# Fitting a minibinder to a HicB-like antitoxin domain

How does a small helical protein cover a surface that is partly oily and partly charged? Our target, a HicB-like antitoxin domain-containing protein, poses this problem with a site that mixes hydrophobic side chains, glutamates and an arginine across helix, strands and loops.

The structures and binding outcomes here are all computed predictions, not measured results.

The target sequence: MKFKVILEPQPEGGYVAYVPALPGCMSQGETKEEALKNIKEAIELYLEVLEERRMGKTLKKFVKHSDKTQIVEVSL

Our starting minibinder, 91 residues long: SFLEKVFEKVEKLFEKLLDKLAKGKISKKEILEIFDEIRKVMLEEPAFDELAEGLEFLMIDIKKKEKIEPKEVLGMAKVFLRQVMEEYESQ

Here is the predicted structure of the unmutated complex.
Amino acid sequence: MKFKVILEPQPEGGYVAYVPALPGCMSQGETKEEALKNIKEAIELYLEVLEERRMGKTLKKFVKHSDKTQIVEVSL
Amino acid sequence: SFLEKVFEKVEKLFEKLLDKLAKGKISKKEILEIFDEIRKVMLEEPAFDELAEGLEFLMIDIKKKEKIEPKEVLGMAKVFLRQVMEEYESQ
Repeated sequence: MKFKVILEPQPEGGYVAYVPALPGCMSQGETKEEALKNIKEAIELYLEVLEERRMGKTLKKFVKHSDKTQIVEVSL
Repeated sequence: SFLEKVFEKVEKLFEKLLDKLAKGKISKKEILEIFDEIRKVMLEEPAFDELAEGLEFLMIDIKKKEKIEPKEVLGMAKVFLRQVMEEYESQ
């Protein structure tokens, strides 16, 4: 998956990187390279949190059905 | 208007945060507390719901960092405020 990243130099020095498609997904670095490394980590966290929230809401809908319902994880 | 009142509160809170960040007299805990106050005020107006969720993601990212300097937050806070201003102006 690829995301477009905006990289802005700051008056106080360094760079802010942000992802327009992911509101609030931002990072900072003293160099372009550091800011880009940090935004990759921020994107990974953002997507993990989104997935956890979507999975949690979906599971709550189903577990109301019966106390026999089980939630299991499957590794691929 | 109610939208204008909410935006003015958000702007004032951001100005307070930006001043403290620039002076370096603010802890990670205080940064997150002010961000959370801003997020709650933004949620009073549906026009800001998506950005308020975005602010929560920014707060989670900051919370996970063992160390964060006010300088590292200053630029991000400025960019986020600009996004809020752009959303307000689009209404």

The binder's third helix lies mainly against the target's helical face, and its fourth helix crosses the strands. Each step makes one or two swaps in the template, our best design so far. Swapped residues always belong to the binder, and the partners they touch belong to the target.

## The helical face and the central patch

We begin in helix 3, swapping Asp49 to Gly and Glu56 to Asp. Asp49 has no steady partner, while Glu56 forms a salt bridge with target Arg53. The modelled interface improves, and this becomes the template. Asp56 keeps the bridge and Gly49 finds no partner, so the contacts don't explain the gain.

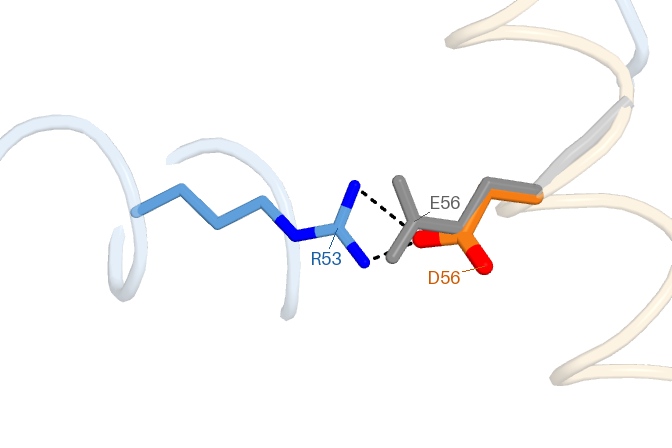
Glu56 to Asp beside target Arg53, with the old side chain gray, the new one orange and the target's residues blue. Only one of the repeated predictions is pictured each time, with dashes for its possible hydrogen bonds; the text goes by what most predictions agree on, which may be fewer bonds.

Next come Phe57 to Gln and Met76 to Asp. Phe57 rests against target Tyr46, Val49, Leu50 and Arg53; Met76, in helix 4, covers Val16, Met26, Ser27 and Gln28. The calculation strongly disfavors the pair. No reliable binding arrangement emerges, plausibly because polar groups are costly to bury against these largely oily patches.

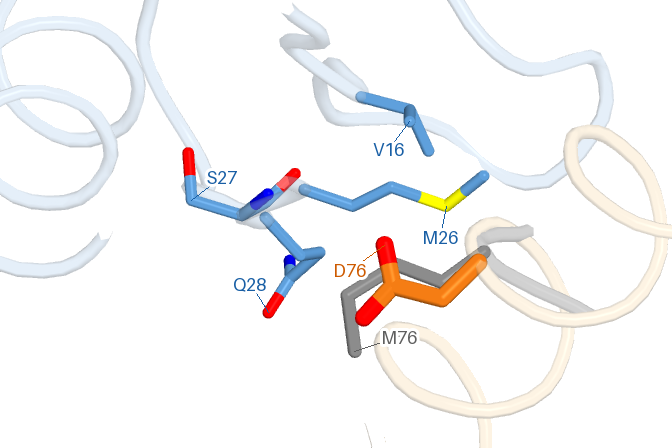
Met76 to Asp, laid onto the earlier pose, with target Val16, Met26, Ser27 and Gln28.

Now take Glu50 to Lys with Phe80 to Ile. Glu50 touches target Pro23, and Phe80 lies over Gly24 and Met26. We expect a much weaker binder. Lys50 only grazes Pro23, and Ile80 loses Gly24. A branched side chain may replace a flat ring poorly, though either swap could be responsible.

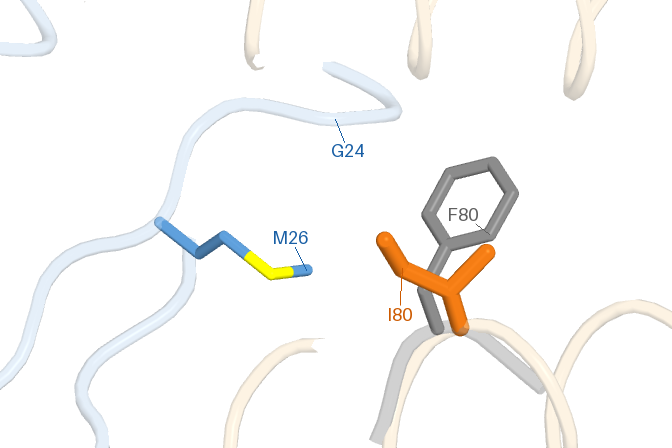
Phe80 to Ile, with target Gly24 and Met26.

## The strands and their neighboring loop

In helix 4, we swap Lys78 to Arg. The template's lysine only brushes target Glu12. The calculation favors arginine, and we carry it forward. It forms a salt bridge with Glu12, hydrogen-bonds to Gln10 and leans on Pro11, probably because its broad guanidinium group can span neighboring partners.

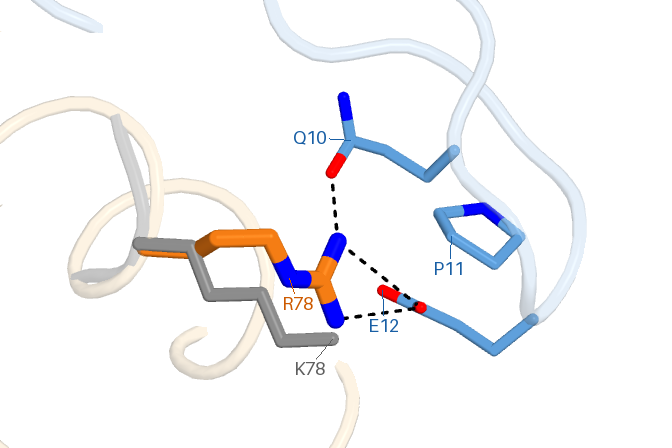
Lys78 to Arg, with target Gln10, Pro11 and Glu12.

This step pairs Phe80 to Met with Arg82 to Glu. Phe80 covers target Gly24 and Met26, while Arg82 bridges to Glu8 and hydrogen-bonds to Tyr18. The modelled interface deteriorates sharply. Met80 retains only Met26, and Glu82 puts a negative charge near Glu8, so repulsion may compound lost packing.

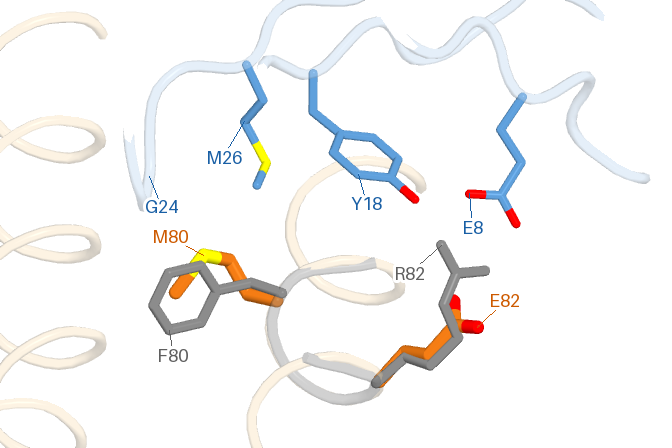
Phe80 to Met and Arg82 to Glu, with target Glu8, Tyr18, Gly24 and Met26.

What about Gly75 to Tyr? The glycine sits just within reach of target Gln10, Glu12 and Val16. This swap is heavily disfavored by the calculation. The ring contacts Gln10, Glu12 and Gln28, but binder Leu74, Met76 and Arg78 all lose packing. Its bulk seems to wedge the surfaces apart.

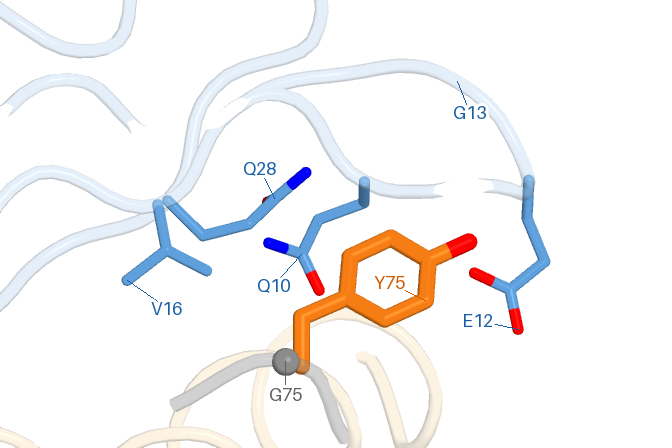
Gly75 to Tyr, with target Gln10, Glu12, Gly13, Val16 and Gln28.

One turn along, we try Val79 to Met. Valine nestles among target Val16, Tyr18 and Met26. The variant is expected to bind more weakly. Methionine keeps those partners and reaches Glu8, but binder Arg82 loses its hydrogen bond and binder Leu58 leaves Met26, suggesting crowding.

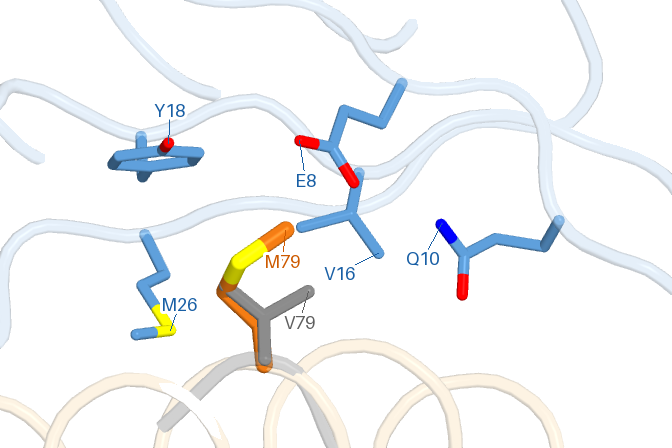
Val79 to Met, with target Glu8, Val16, Tyr18 and Met26.

Now we combine Arg78 to Lys with Gln83 to His. Arg78 engages target Gln10, Pro11 and Glu12; Gln83 skims Tyr18 and Met26. The modelled interface deteriorates. His83 settles against Tyr18, but Lys78 keeps only the salt bridge, consistent with the earlier preference for arginine.

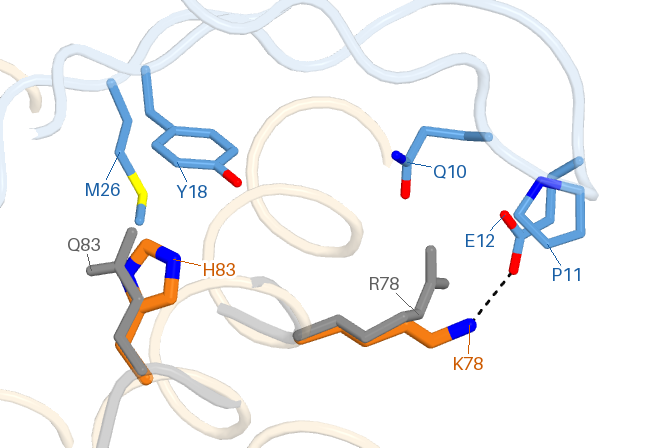
Arg78 to Lys and Gln83 to His, with target Gln10, Pro11, Glu12, Tyr18 and Met26.

Swapping Glu72 to Arg reverses the charge of a residue lying against target Gln28. The calculation disfavors it. Arginine adds a hydrogen bond to Gln28 and a salt bridge to Glu30, yet binder Val79 loses Met26. Polar gains at the rim may not repay lost central packing.

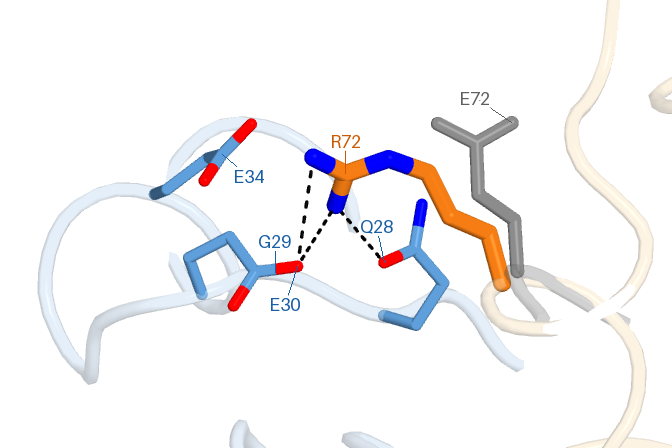
Glu72 to Arg, with target Gln28, Gly29, Glu30 and Glu34.

## Along the binder's third helix

Consider Glu53 to Tyr. In the template, this glutamate makes only glancing contact with target Arg53. A weaker binder is expected. Tyrosine engages Arg53 no more closely, and binder Val79 again loses Met26. Perhaps the negative charge helps even without a steady salt bridge.

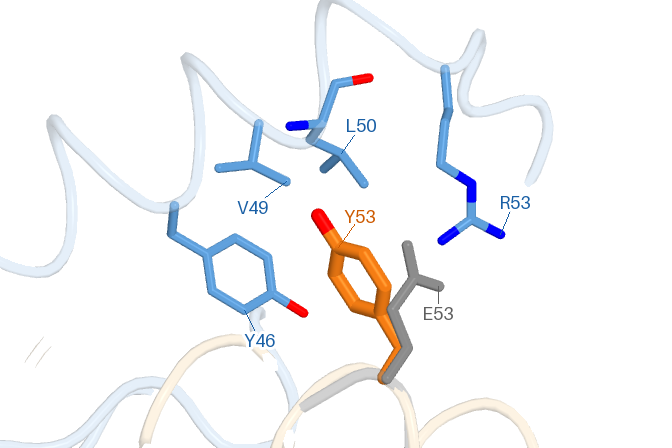
Glu53 to Tyr, with the old binder laid onto the new pose, near target Tyr46, Val49, Leu50 and Arg53.

Glu50 to Asp shortens the side chain resting on target Pro23. The calculation is essentially indifferent, so the template stays. Aspartate scarcely reaches Pro23, and binder Ile60 slips off Val49, suggesting that neither contact is decisive here.

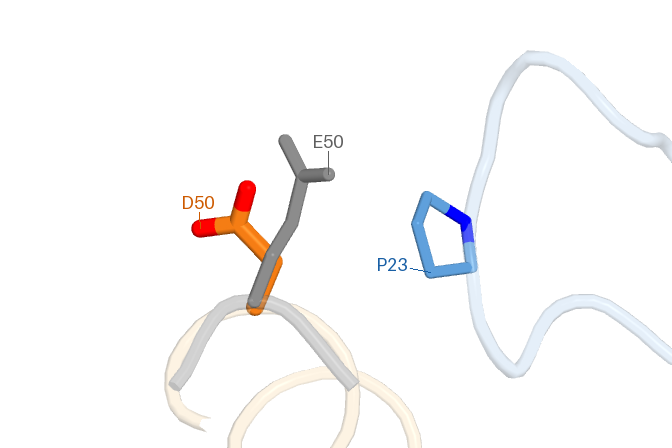
Glu50 to Asp, beside target Pro23.

We next swap Leu58 to Asn and, in helix 4, Arg82 to Asn. Leu58 touches target Met26, and Arg82 holds Glu8 and Tyr18. The modelled interface deteriorates badly. Asn58 hydrogen-bonds to the Gly24 backbone, but Asn82 has no steady partner, and binder Ile60, Asp61 and Lys64 lose their packing. The new bond apparently cannot cover those losses.

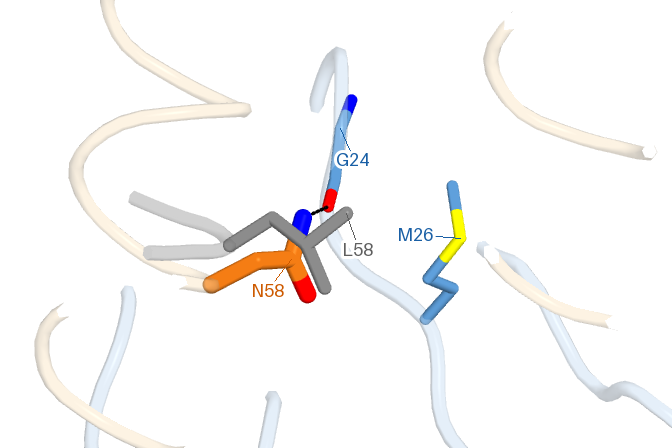
Leu58 to Asn, with target Gly24 and Met26.

Back at the glutamate that grazes target Arg53, we try Glu53 to Leu. This is disfavored by the calculation. Leucine does lie against Arg53, but binder Phe57 loses Leu50 and Arg53, and binder Ile60 loses Val49. Both replacements at this position remove a charge and may shift the binder's seating.

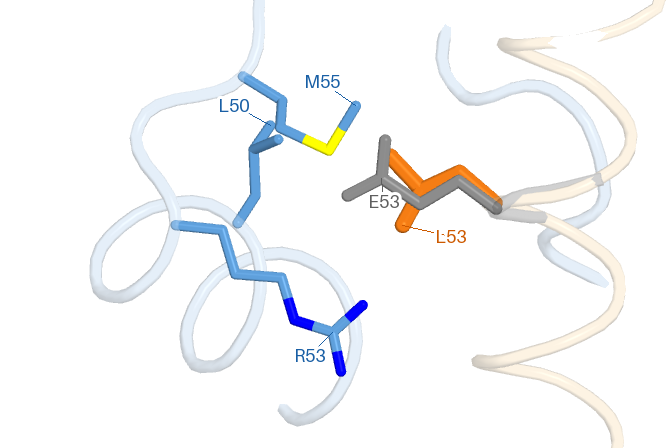
Glu53 to Leu, with the old binder laid onto the new pose, near target Leu50, Arg53 and Met55.

Now Leu58 to Lys, alone, changes a side chain resting on target Met26. The result is expected to be a far weaker binder. Lysine still touches Met26 and hydrogen-bonds to its backbone, while binder Phe57 trades Val49, Leu50 and Arg53 for Leu45. As with asparagine, a polar group seems ill suited to this oily spot.

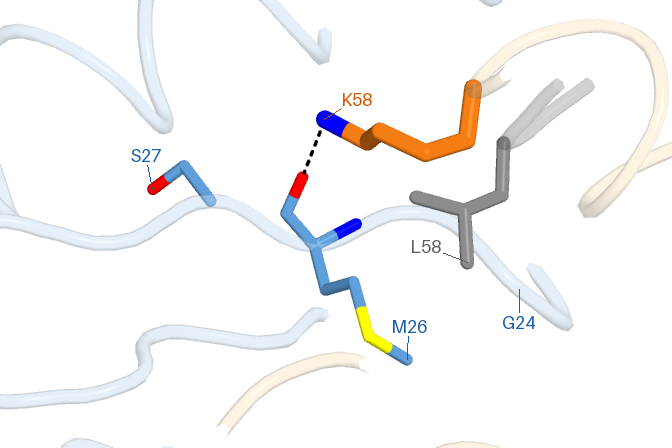
Leu58 to Lys, with target Gly24, Met26 and Ser27.

Then come Phe57 to Met and Asp61 to Tyr. Phe57 covers target Tyr46, Val49, Leu50 and Arg53, and Asp61 touches Leu45. The modelled interface improves, and both swaps enter the template. Met57 keeps all but Arg53, Tyr61 spans Ser27, Ala42 and Leu45, and binder Ile60 gains Leu45. A ring probably suits that surface better than a carboxylate, although we cannot separate the swaps' contributions.

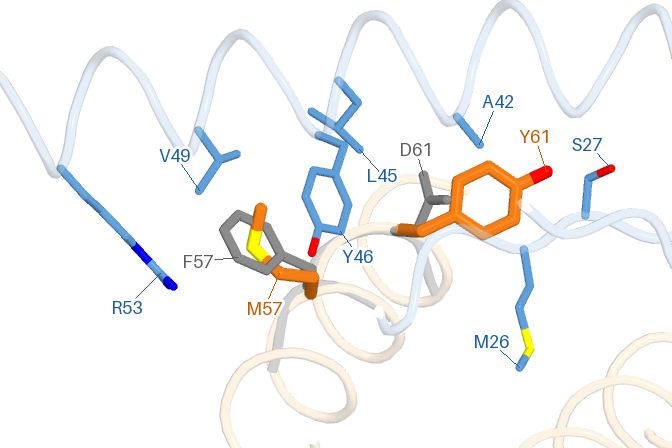
Phe57 to Met and Asp61 to Tyr, with target Ser27, Ala42, Leu45, Tyr46, Val49 and Arg53.

## The polar rim around the fourth helix

Here we pair Glu72 to Lys with Leu74 to Ala. The old residues touch target Gln28 and Glu12, respectively. We expect weaker binding. Lys72 keeps Gln28, but Ala74 loses Glu12, binder Arg78 leaves Pro11, and binder Glu69 approaches the like-charged Glu30. Lost packing and repulsion may both contribute.

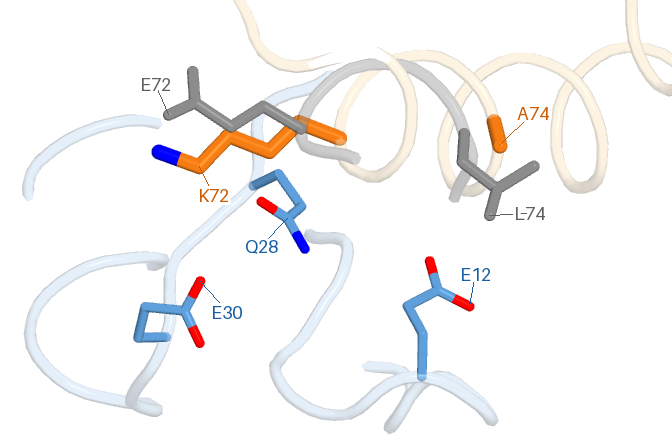
Glu72 to Lys and Leu74 to Ala, with target Glu12, Gln28 and Glu30.

Take Arg78 to Gln together with Arg82 to His. Arg78 holds the target loop from Gln10 to Glu12, and Arg82 holds Glu8 and Tyr18. The calculation disfavors the change. Gln78 merely brushes Gln10, and His82 has no lasting partner, so this acidic edge probably prefers long, positive side chains.

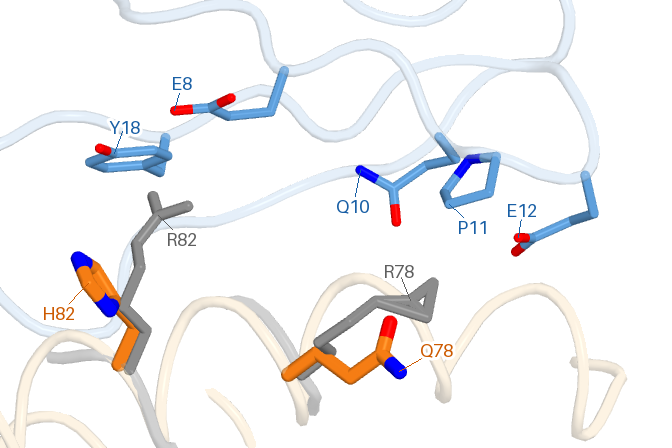
Arg78 to Gln and Arg82 to His, with target Glu8, Gln10, Pro11, Glu12 and Tyr18.

Glu72 to Ser trims the residue lying against target Gln28. Predicted binding is about the same, and we keep the template. Serine still touches Gln28 and adds a hydrogen bond to it, so the negative charge appears dispensable.

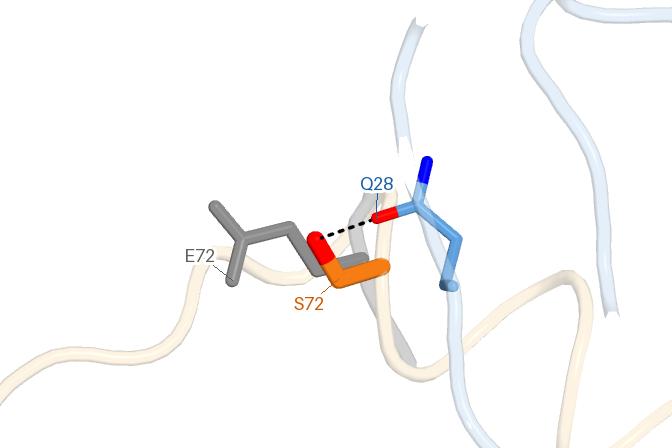
Glu72 to Ser, beside target Gln28.

We turn to Arg82 to Leu with Gln83 to Val. Arg82 pairs with target Glu8 and Tyr18, while Gln83 lightly touches Tyr18 and Met26. The modelled interface deteriorates. Leu82 finds no steady partner and Val83 only skims Tyr18, suggesting that these oily groups cannot replace the lost polar bonds.

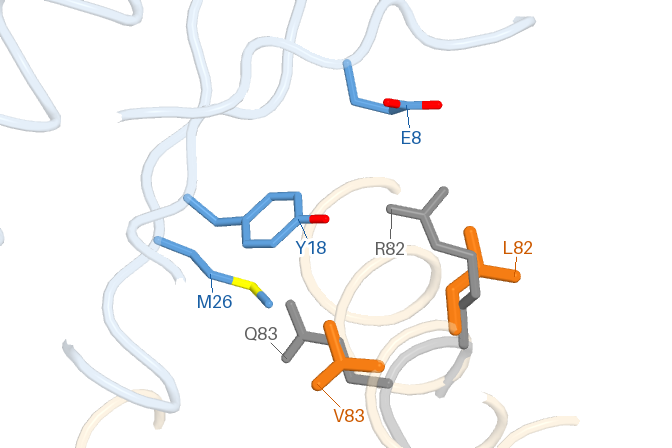
Arg82 to Leu and Gln83 to Val, with target Glu8, Tyr18 and Met26.

## The whole interface

The best design carries Asp49 to Gly, Glu56 to Asp, Phe57 to Met, Asp61 to Tyr and Lys78 to Arg. Its interface is confidently predicted, and it is expected to be a much stronger binder than the start.

Its sequence: SFLEKVFEKVEKLFEKLLDKLAKGKISKKEILEIFDEIRKVMLEEPAFGELAEGLDMLMIYIKKKEKIEPKEVLGMARVFLRQVMEEYESQ

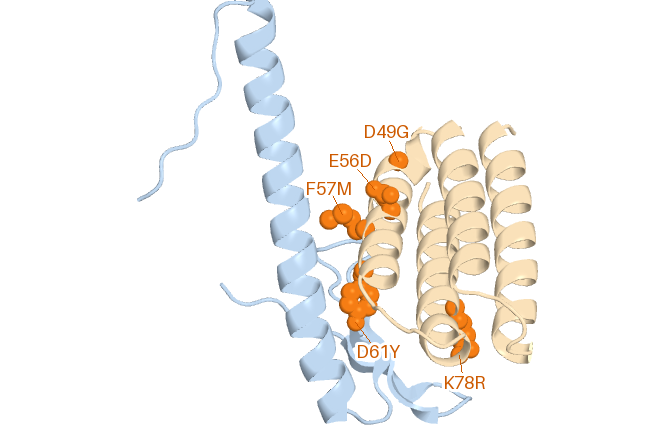
The final complex, with the target pale blue, the binder pale orange and side chains that differ from the start as orange spheres.

So what does this target want? The predictions favor a hydrophobic center, with binder Leu58, Met76, Val79 and Phe80 around target Met26. On the helical face, they favor binder Met57 and Tyr61 together, alongside Ile60. At the rim, they favor complementary charges: binder Asp56 and Glu53 near target Arg53, and binder Arg78 and Arg82 facing target Glu12 and Glu8. Arg78 has the support of an isolated swap, whereas Met76, Phe80 and Arg82 change only in pairs.

The predictions argue against polar groups in the center, bulk at binder position 75, a longer side chain at 79 and positive charge at 72, while tolerating Asp50 or Ser72. Above all, they favor new contacts that leave the surrounding packing intact.